The target is the sulfotransferase family 2 domain-containing protein from Ruegeria, and the binder is a 76-residue minibinder.

Target sequence: MIGSKKKIVFVHIPKTGGSSVAWALRKEFDRPNPLQRSLKSLDKRTLNTGLYPKSKFQPLPVHAKATDYVQHLGDRYWAMHSLAFVRNPFDLQISLFSYIQQTDIHPLHNAIKDISFREFIIEYCGTECSPNCQSSYVLDPQDRCIVGTVGRLENLNADFRSFCSEIGVNATLDHENKSKRSRRIAEYYDPELTEMVINAFRPDFDLLGYSTDPHDLSYAQMKLAQHPRLQPHLSVV

Starting binder sequence: MMTWEEAKKIARRIGKKYLNKKQRKEMEEIFDEDGGEGYDDVIEFLFKYVLKSDDAEADDDFDDVFDAFWEWKYNE

The two are predicted to dock like this:
Amino acid sequence: MIGSKKKIVFVHIPKTGGSSVAWALRKEFDRPNPLQRSLKSLDKRTLNTGLYPKSKFQPLPVHAKATDYVQHLGDRYWAMHSLAFVRNPFDLQISLFSYIQQTDIHPLHNAIKDISFREFIIEYCGTECSPNCQSSYVLDPQDRCIVGTVGRLENLNADFRSFCSEIGVNATLDHENKSKRSRRIAEYYDPELTEMVINAFRPDFDLLGYSTDPHDLSYAQMKLAQHPRLQPHLSVV
Amino acid sequence: MMTWEEAKKIARRIGKKYLNKKQRKEMEEIFDEDGGEGYDDVIEFLFKYVLKSDDAEADDDFDDVFDAFWEWKYNE
Repeated sequence: MIGSKKKIVFVHIPKTGGSSVAWALRKEFDRPNPLQRSLKSLDKRTLNTGLYPKSKFQPLPVHAKATDYVQHLGDRYWAMHSLAFVRNPFDLQISLFSYIQQTDIHPLHNAIKDISFREFIIEYCGTECSPNCQSSYVLDPQDRCIVGTVGRLENLNADFRSFCSEIGVNATLDHENKSKRSRRIAEYYDPELTEMVINAFRPDFDLLGYSTDPHDLSYAQMKLAQHPRLQPHLSVV
Repeated sequence: MMTWEEAKKIARRIGKKYLNKKQRKEMEEIFDEDGGEGYDDVIEFLFKYVLKSDDAEADDDFDDVFDAFWEWKYNE
């Protein structure tokens, strides 16, 4: 999502709490023209001609990668404040499994609705139906970080507040993160499933610095190599 | 690709968990407004009941609804 007023790029990684961040920043993001929306809405209620063009909501898909934003914005990207949130990779798999089981319109719903989490990891972990590594959303082709702030779901409120303070945005999360919900991440994993997730999502452990022990709920220790142009207050163009 | 009907189906599933009967009826009235252009109003409505709940899955449940309507709106 792009916000031109405060020069924000939000790289929204699936299932990482990014929707709460996007909602908190909703007033900062670029929006359709209010007059064009009103005319389209009136036509839909009256003549329904389709003659009024859609207002562009955003130029890129909801889960576009940082590299997609670099391609779209060109050199302007490096003058913008880029943000992404990441999640413990073990927890992310549980969230994905739960989503597919509950979402009857998901292409894999019928295959996954009646299997265990263990069976889900064995059959689908690291396949085309499992999401890419979270690190792939924030890295360039040389594995350099091109996102200025990579926050953690496990520290959502503090990491979000730090970002907003740094860029001079007056936004808050309107709720306390309920991260004390007792989804015992380690209860879903044995050594076999643990190894499969580590192998499938190796960069998330090595570069984002998440523990390979599903019992270790410490904050991620980022090990990202920074792109030389990633200094938001210093433009090299 | 997410459709308007598919996004509403996700919202109704979440609504059964967090909304009472009166609130679910209120949400359906929002769906009928502006031929589906009111997706911000649906998200704002669900924000009040989902994210402000004490439910341990509230953040994941809100993500599911937010992403569904956002994907639909981007493709619409």

Every structure and every outcome below was computed: a prediction model judged how convincing each interface looked, and nothing was measured in a lab.

Round 1 combined the mutations D55E and Y74S in the starting design, which served as the first baseline. The predicted effect was strongly negative, so neither was kept. D55, in a loop, only grazed target K178, and D55E preserves its charge. Y74, near the end of helix 4, had its ring against target L60 and P61. Serine is too small to replace that contact, which may be why the model could no longer place the binder with confidence.

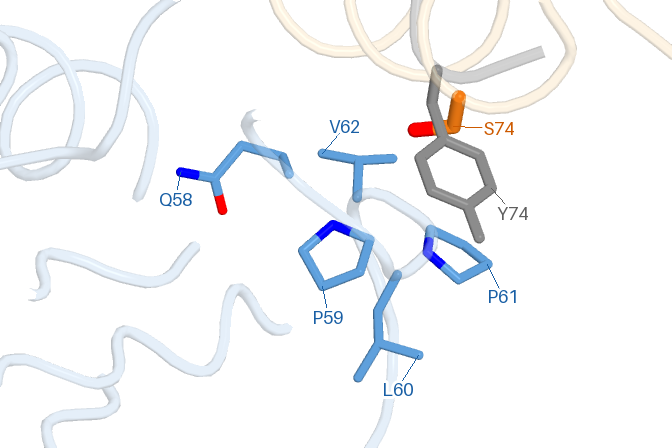
Close-up of Y74S, with the old side chain gray, the new one orange and target residues Q58, P59, L60, P61 and V62 blue. Each close-up shows one of several predicted models, with close polar atoms joined by dashes; the text goes by what most predictions agree on, which may be fewer bonds.

Round 2 tested E57K with F66H, both in helix 4. The pair was heavily disfavored by the calculation, and the baseline stood. F66 had been lying against target S19 and A22, where histidine offers a smaller, more polar ring. E57 sat loosely near target Q102, R181 and R183. Lysine there brings a positive charge towards two arginines, a likely source of repulsion, although the two mutations were not separated. No reliable placement remained to compare.

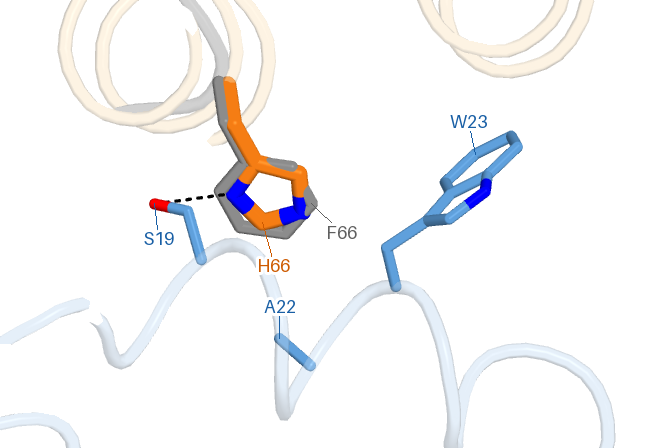
Close-up of F66H with target residues S19, A22 and W23.

Round 3 paired D64N, in helix 4, with N75S, in the loop after it. This variant scored below the baseline and was dropped. D64 formed a salt bridge with target K15 and touched target Y99. N64 still reached both, but with a hydrogen bond to K15 in place of the salt bridge. Losing the negative charge probably weakened that contact. N75 had only a slight contact with target K54, and S75 had no steady one.

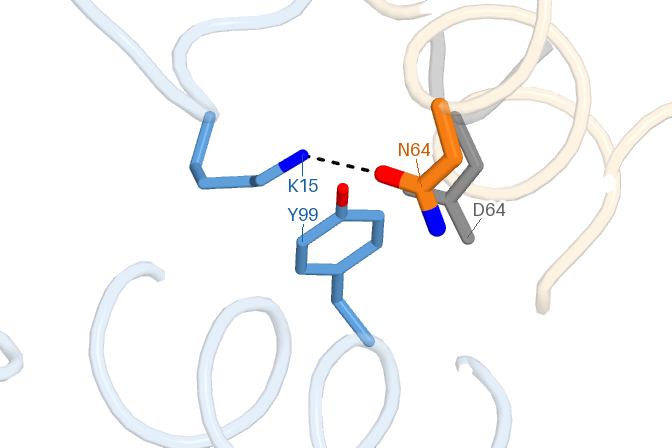
Close-up of D64N with target residues K15 and Y99.

Round 4 brought together E6N in helix 1 and D67M and K73A in helix 4. Predicted binding was improved, and all three mutations were carried into a new baseline. N6 kept the contact with target I105 that E6 had made. D67 had hydrogen-bonded to target H12 and S19, whereas M67 lay against target H12, V62 and H63. K73 had been close to target K40, positive beside positive. Alanine removed that likely repulsion, and its backbone hydrogen-bonded to K40. The gain belongs to the trio, since none was tested alone.

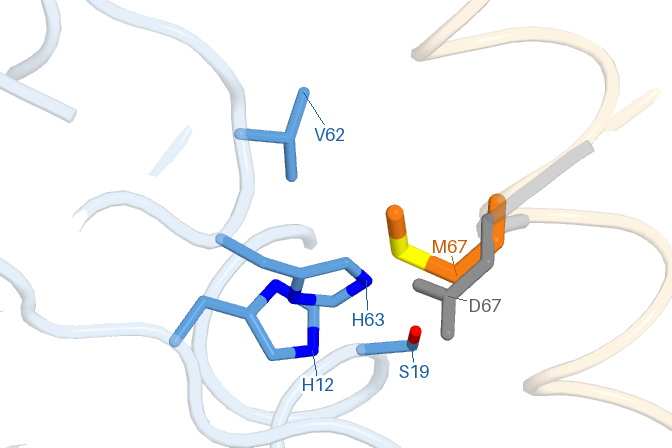
Close-up of D67M with target residues H12, S19, V62 and H63.

Round 5 added F47W in helix 3 and F66Y in helix 4. The new version is expected to be a stronger binder than the baseline, and it took over that role with both mutations. F47 had rested against target W23 and D174. W47 covered target S20, W23, A24 and L173, and this larger aromatic surface may account for some of the gain. Y66 kept the same neighbors as F66, namely target S19, A22 and W23. Elsewhere, binder E44 gained a salt bridge with target R26.

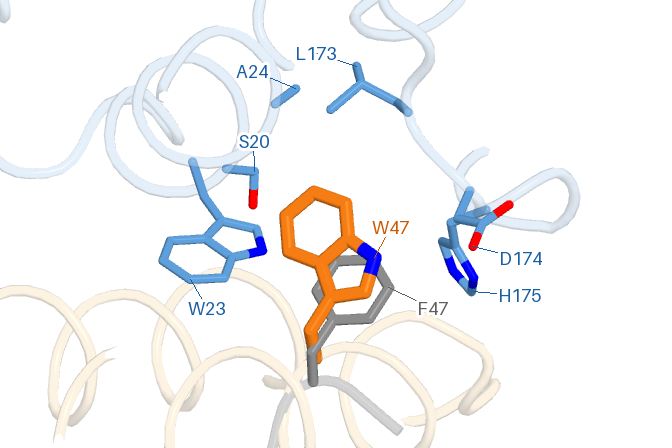
Close-up of F47W with target residues S20, W23, A24, L173, D174 and H175.

Round 6 examined E37D, in the loop before helix 3, together with M67N in helix 4. The result fell far below the baseline, which was left unchanged. D37 kept the salt bridge with target R37 but lost E37's contact with target P34. M67 had been set against target V62 and H63, and N67 instead hydrogen-bonded to target S19. Giving up that nonpolar contact for a polar one is a plausible cause, but E37D changed at the same time.

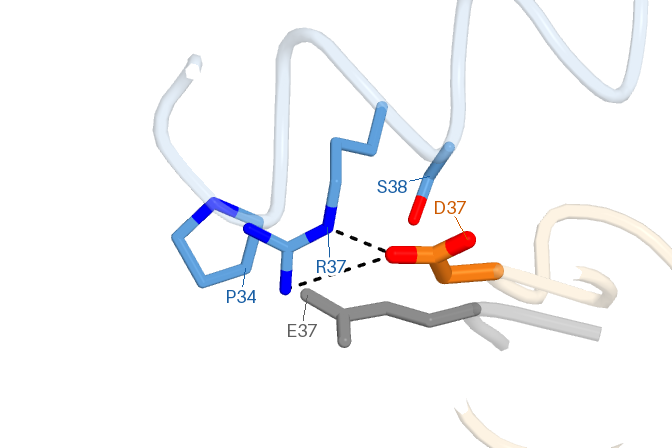
Close-up of E37D with target residues P34, R37 and S38.

Round 7 joined R13E, in helix 1, to E37P in the loop. Predicted binding was sharply reduced, and the baseline did not move. R13 had hydrogen-bonded to target Q102 and lain alongside it. E13 lost both contacts and sat near target D104, so two negative charges probably repelled each other. P37 gave up the salt bridge with target R37 and kept only a faint contact. The binder's E44 also lost its salt bridge with target R26.

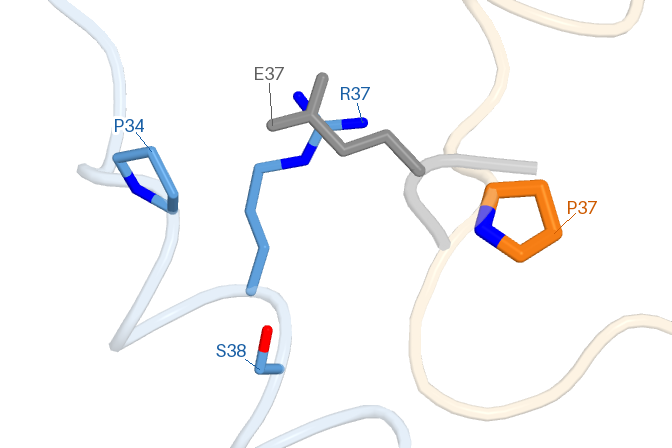
Close-up of E37P with target residues P34, R37 and S38.

Round 8 introduced D40E, in helix 3, and D59L, in helix 4. The predicted effect was positive, and both mutations entered the new baseline. E40 kept all of D40's contacts, which were target W23 and salt bridges with target R31 and R37. D59 had held a salt bridge with target R181. L59 rested instead against target L153, L156 and H175, while the neighboring binder residue D60 picked up R181. The new nonpolar contact probably helped, though D40E came with it.

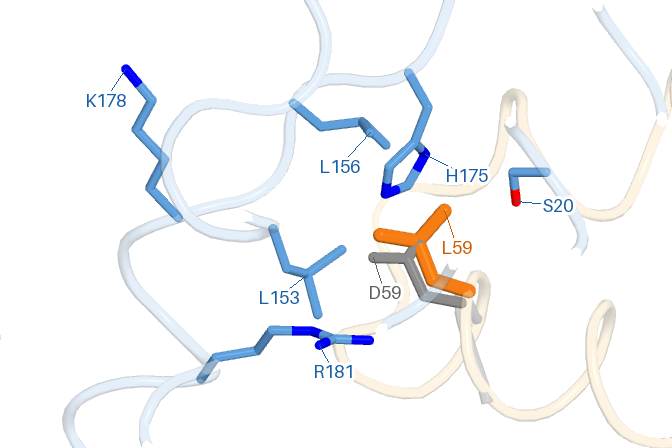
Close-up of D59L with target residues S20, L153, L156, H175, K178 and R181.

Round 9 made L59T and F62Q, both in helix 4. The calculation came out strongly against the pair, so L59 and F62 remained. T59 lost the contacts with target L153, L156 and H175, and had only a weak one with target N177. F62 had been nestled against target S19, S20 and W23, and Q62 made only loose contacts in that area. Two nonpolar side chains had become polar, which could explain why the binder shifted on the target.

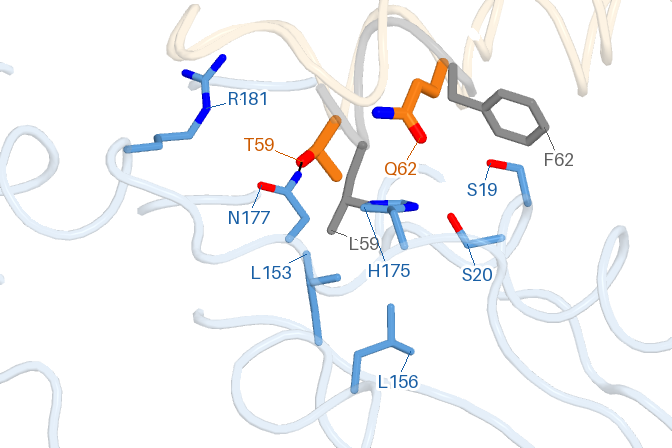
Close-up of L59T and F62Q with target residues S19, S20, L153, L156, H175, N177 and R181.

Round 10 changed G36A and E37N in the loop and E44I in helix 3. This is expected to be a much weaker binder, and the baseline was retained. A36 touched target P34, and its backbone hydrogen bond moved from target S38 to R37. N37 lost the salt bridge with target R37. I44 stayed against target W23 but could not keep E44's salt bridge with target R26. The whole binder shifted, so these contacts do not show which mutation was responsible.

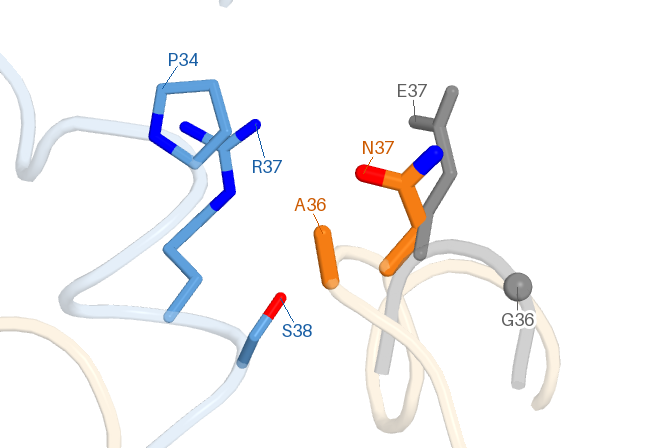
Close-up of G36A and E37N, the old binder laid onto the new pose, with target residues P34, R37 and S38.

Round 11 put E44D in helix 3 alongside A56E, in the loop before helix 4. Predicted binding was essentially unchanged, and the baseline was kept. D44, one carbon shorter than E44, had only marginal contact with target W23 and R26, where glutamate had made firm contact and a salt bridge. E56 still lay against target R181 but lost A56's backbone hydrogen bond to it. The contacts alone would have suggested a loss, and they do not explain the flat result.

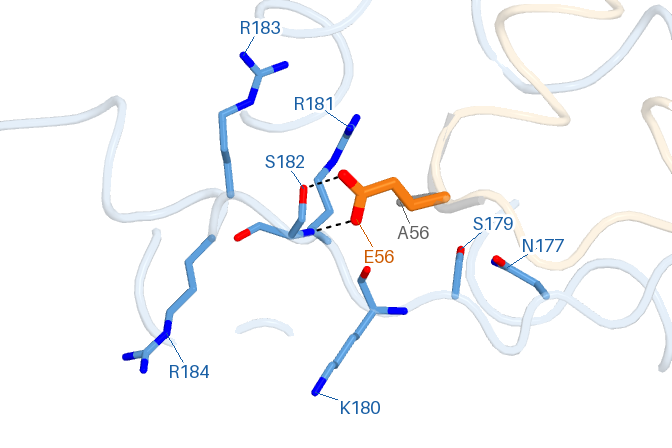
Close-up of A56E with target residues N177, S179, K180, R181, S182, R183 and R184.

Round 12 shortened three acids at once, with E33D and E37D in the loop and E40D in helix 3. The variant was disfavored by the calculation, and the three glutamates stayed. D33 gained a backbone hydrogen bond to target R45, and D37 kept its salt bridge with target R37. D40 held on to target R31 and R37 but lost contact with target W23. The shorter side chain may reach less well there, although the blame cannot be assigned within the trio.

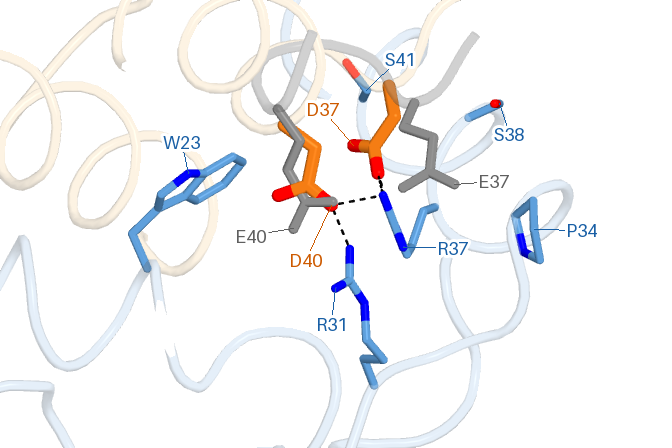
Close-up of E37D and E40D with target residues W23, R31, P34, R37, S38 and S41.

Round 13 repeated E40D, now with W72Y in helix 4. It scored below the baseline, which again went forward unaltered. This time D40 stayed against target W23 and bridged target R31, but lost R37. W72 had covered target S41, K44 and R45, with a backbone hydrogen bond to K44. Y72 kept only a slight contact with K44. Less aromatic surface is one likely reason, with the shorter acid at 40 as another candidate.

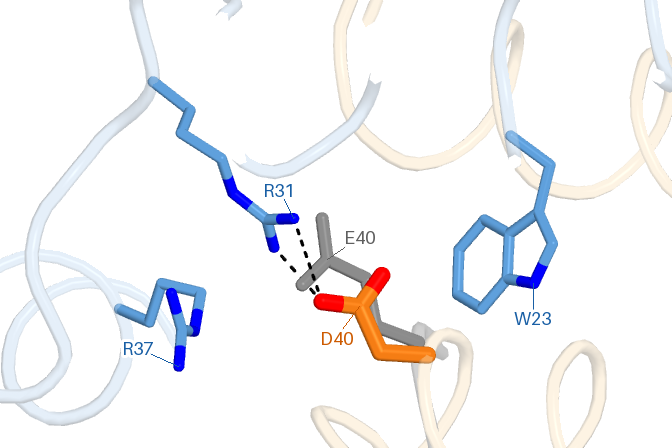
Close-up of E40D with target residues W23, R31 and R37.

Round 14 set W47R and L51K, in helix 3, beside Y66F in helix 4. The predicted effect was severely negative, and none was adopted. W47 had rested against target S20, W23 and L173, while L51 had a backbone hydrogen bond to target H175. Both positions received a positive charge, and the model found no dependable placement. Charge replacing the nonpolar W47 is a reasonable suspect. Y66F looks less so, because F66 was present in earlier baselines.

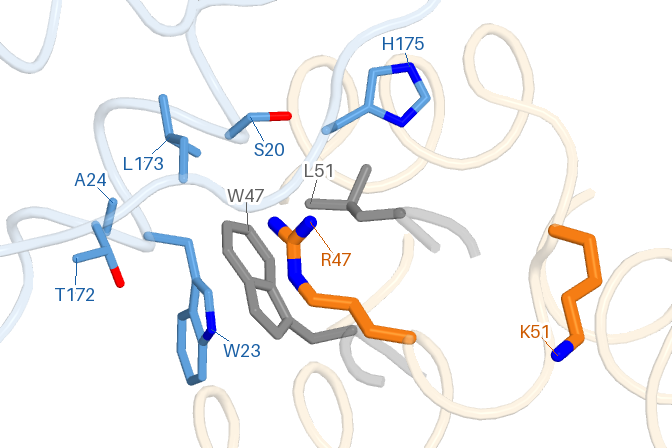
Close-up of W47R and L51K, the variant laid onto the earlier design's pose, with target residues S20, W23, A24, T172, L173 and H175.

Round 15 removed two acids, through E37A in the loop and D63S in helix 4. The prediction was practically level with the baseline, so E37 and D63 were retained. A37 lost the salt bridge with target R37. S63 lost the one with target K15 but kept D63's hydrogen bond to target S19. Binder D60 exchanged target R181 for R183. The remaining contacts may have been enough to compensate.

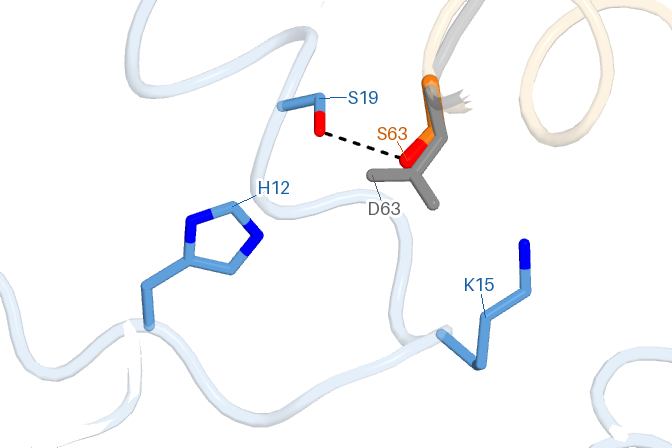
Close-up of D63S with target residues H12, K15 and S19.

Round 16 assembled R13W in helix 1, E40P in helix 3 and E76S in the C-terminal loop. Predicted binding dropped steeply, and the baseline survived. W13 still lay against target Q102 but lost R13's hydrogen bond to it. P40 gave up the salt bridges with target R31 and R37, and S76 gave up the one with target K40. Losing negative charge beside these basic residues probably hurt, but the three changes were not tested separately.

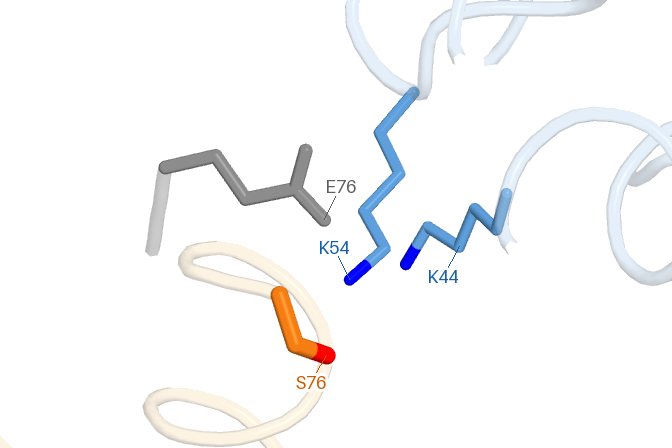
Close-up of E76S, the old binder laid onto the new pose, with target residues K44 and K54.

The best design overall was therefore the Round 8 baseline, carrying E6N, D40E, F47W, D59L, F66Y, D67M and K73A. It is predicted to be a far stronger binder than the starting design.

Best binder sequence: MMTWENAKKIARRIGKKYLNKKQRKEMEEIFDEDGGEGYEDVIEFLWKYVLKSDDAEALDDFDDVYMAFWEWAYNE

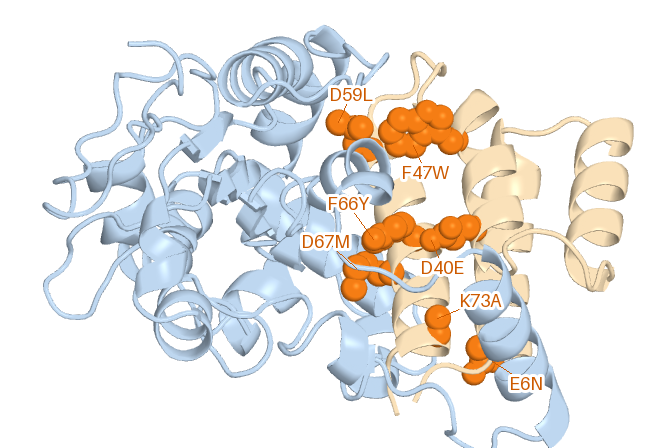
The whole final complex, with the target pale blue, the binder pale orange and the side chains that differ from the start shown as orange spheres.

For this target, the predictions favor a nonpolar, largely aromatic core on helices 3 and 4. Binder positions 47, 62 and 66 meet the area around target S19, S20 and W23: tryptophan suited 47, phenylalanine 62, and either phenylalanine or tyrosine 66. Leucine at 59 served target L153 and L156, and methionine at 67 served V62. Polar or charged replacements in this core always came with large predicted losses, though always alongside other mutations. Tryptophan at 72 also looks worth keeping.

Around that core, the target's many basic residues call for acids. Glutamate at 40 looks best, since both returns to aspartate came in weaker variants, and D60 and D64 also pair with basic residues. Not every acid seems essential: the variants with alanine at 37 plus serine at 63, and with aspartate at 44 plus glutamate at 56, were about level with the baseline. Arginine at 13 suits target Q102, and both of its replacements appeared in much weaker combinations. What to avoid is positive charge facing the target's lysines and arginines, negative charge near D104, and polar side chains in the nonpolar core.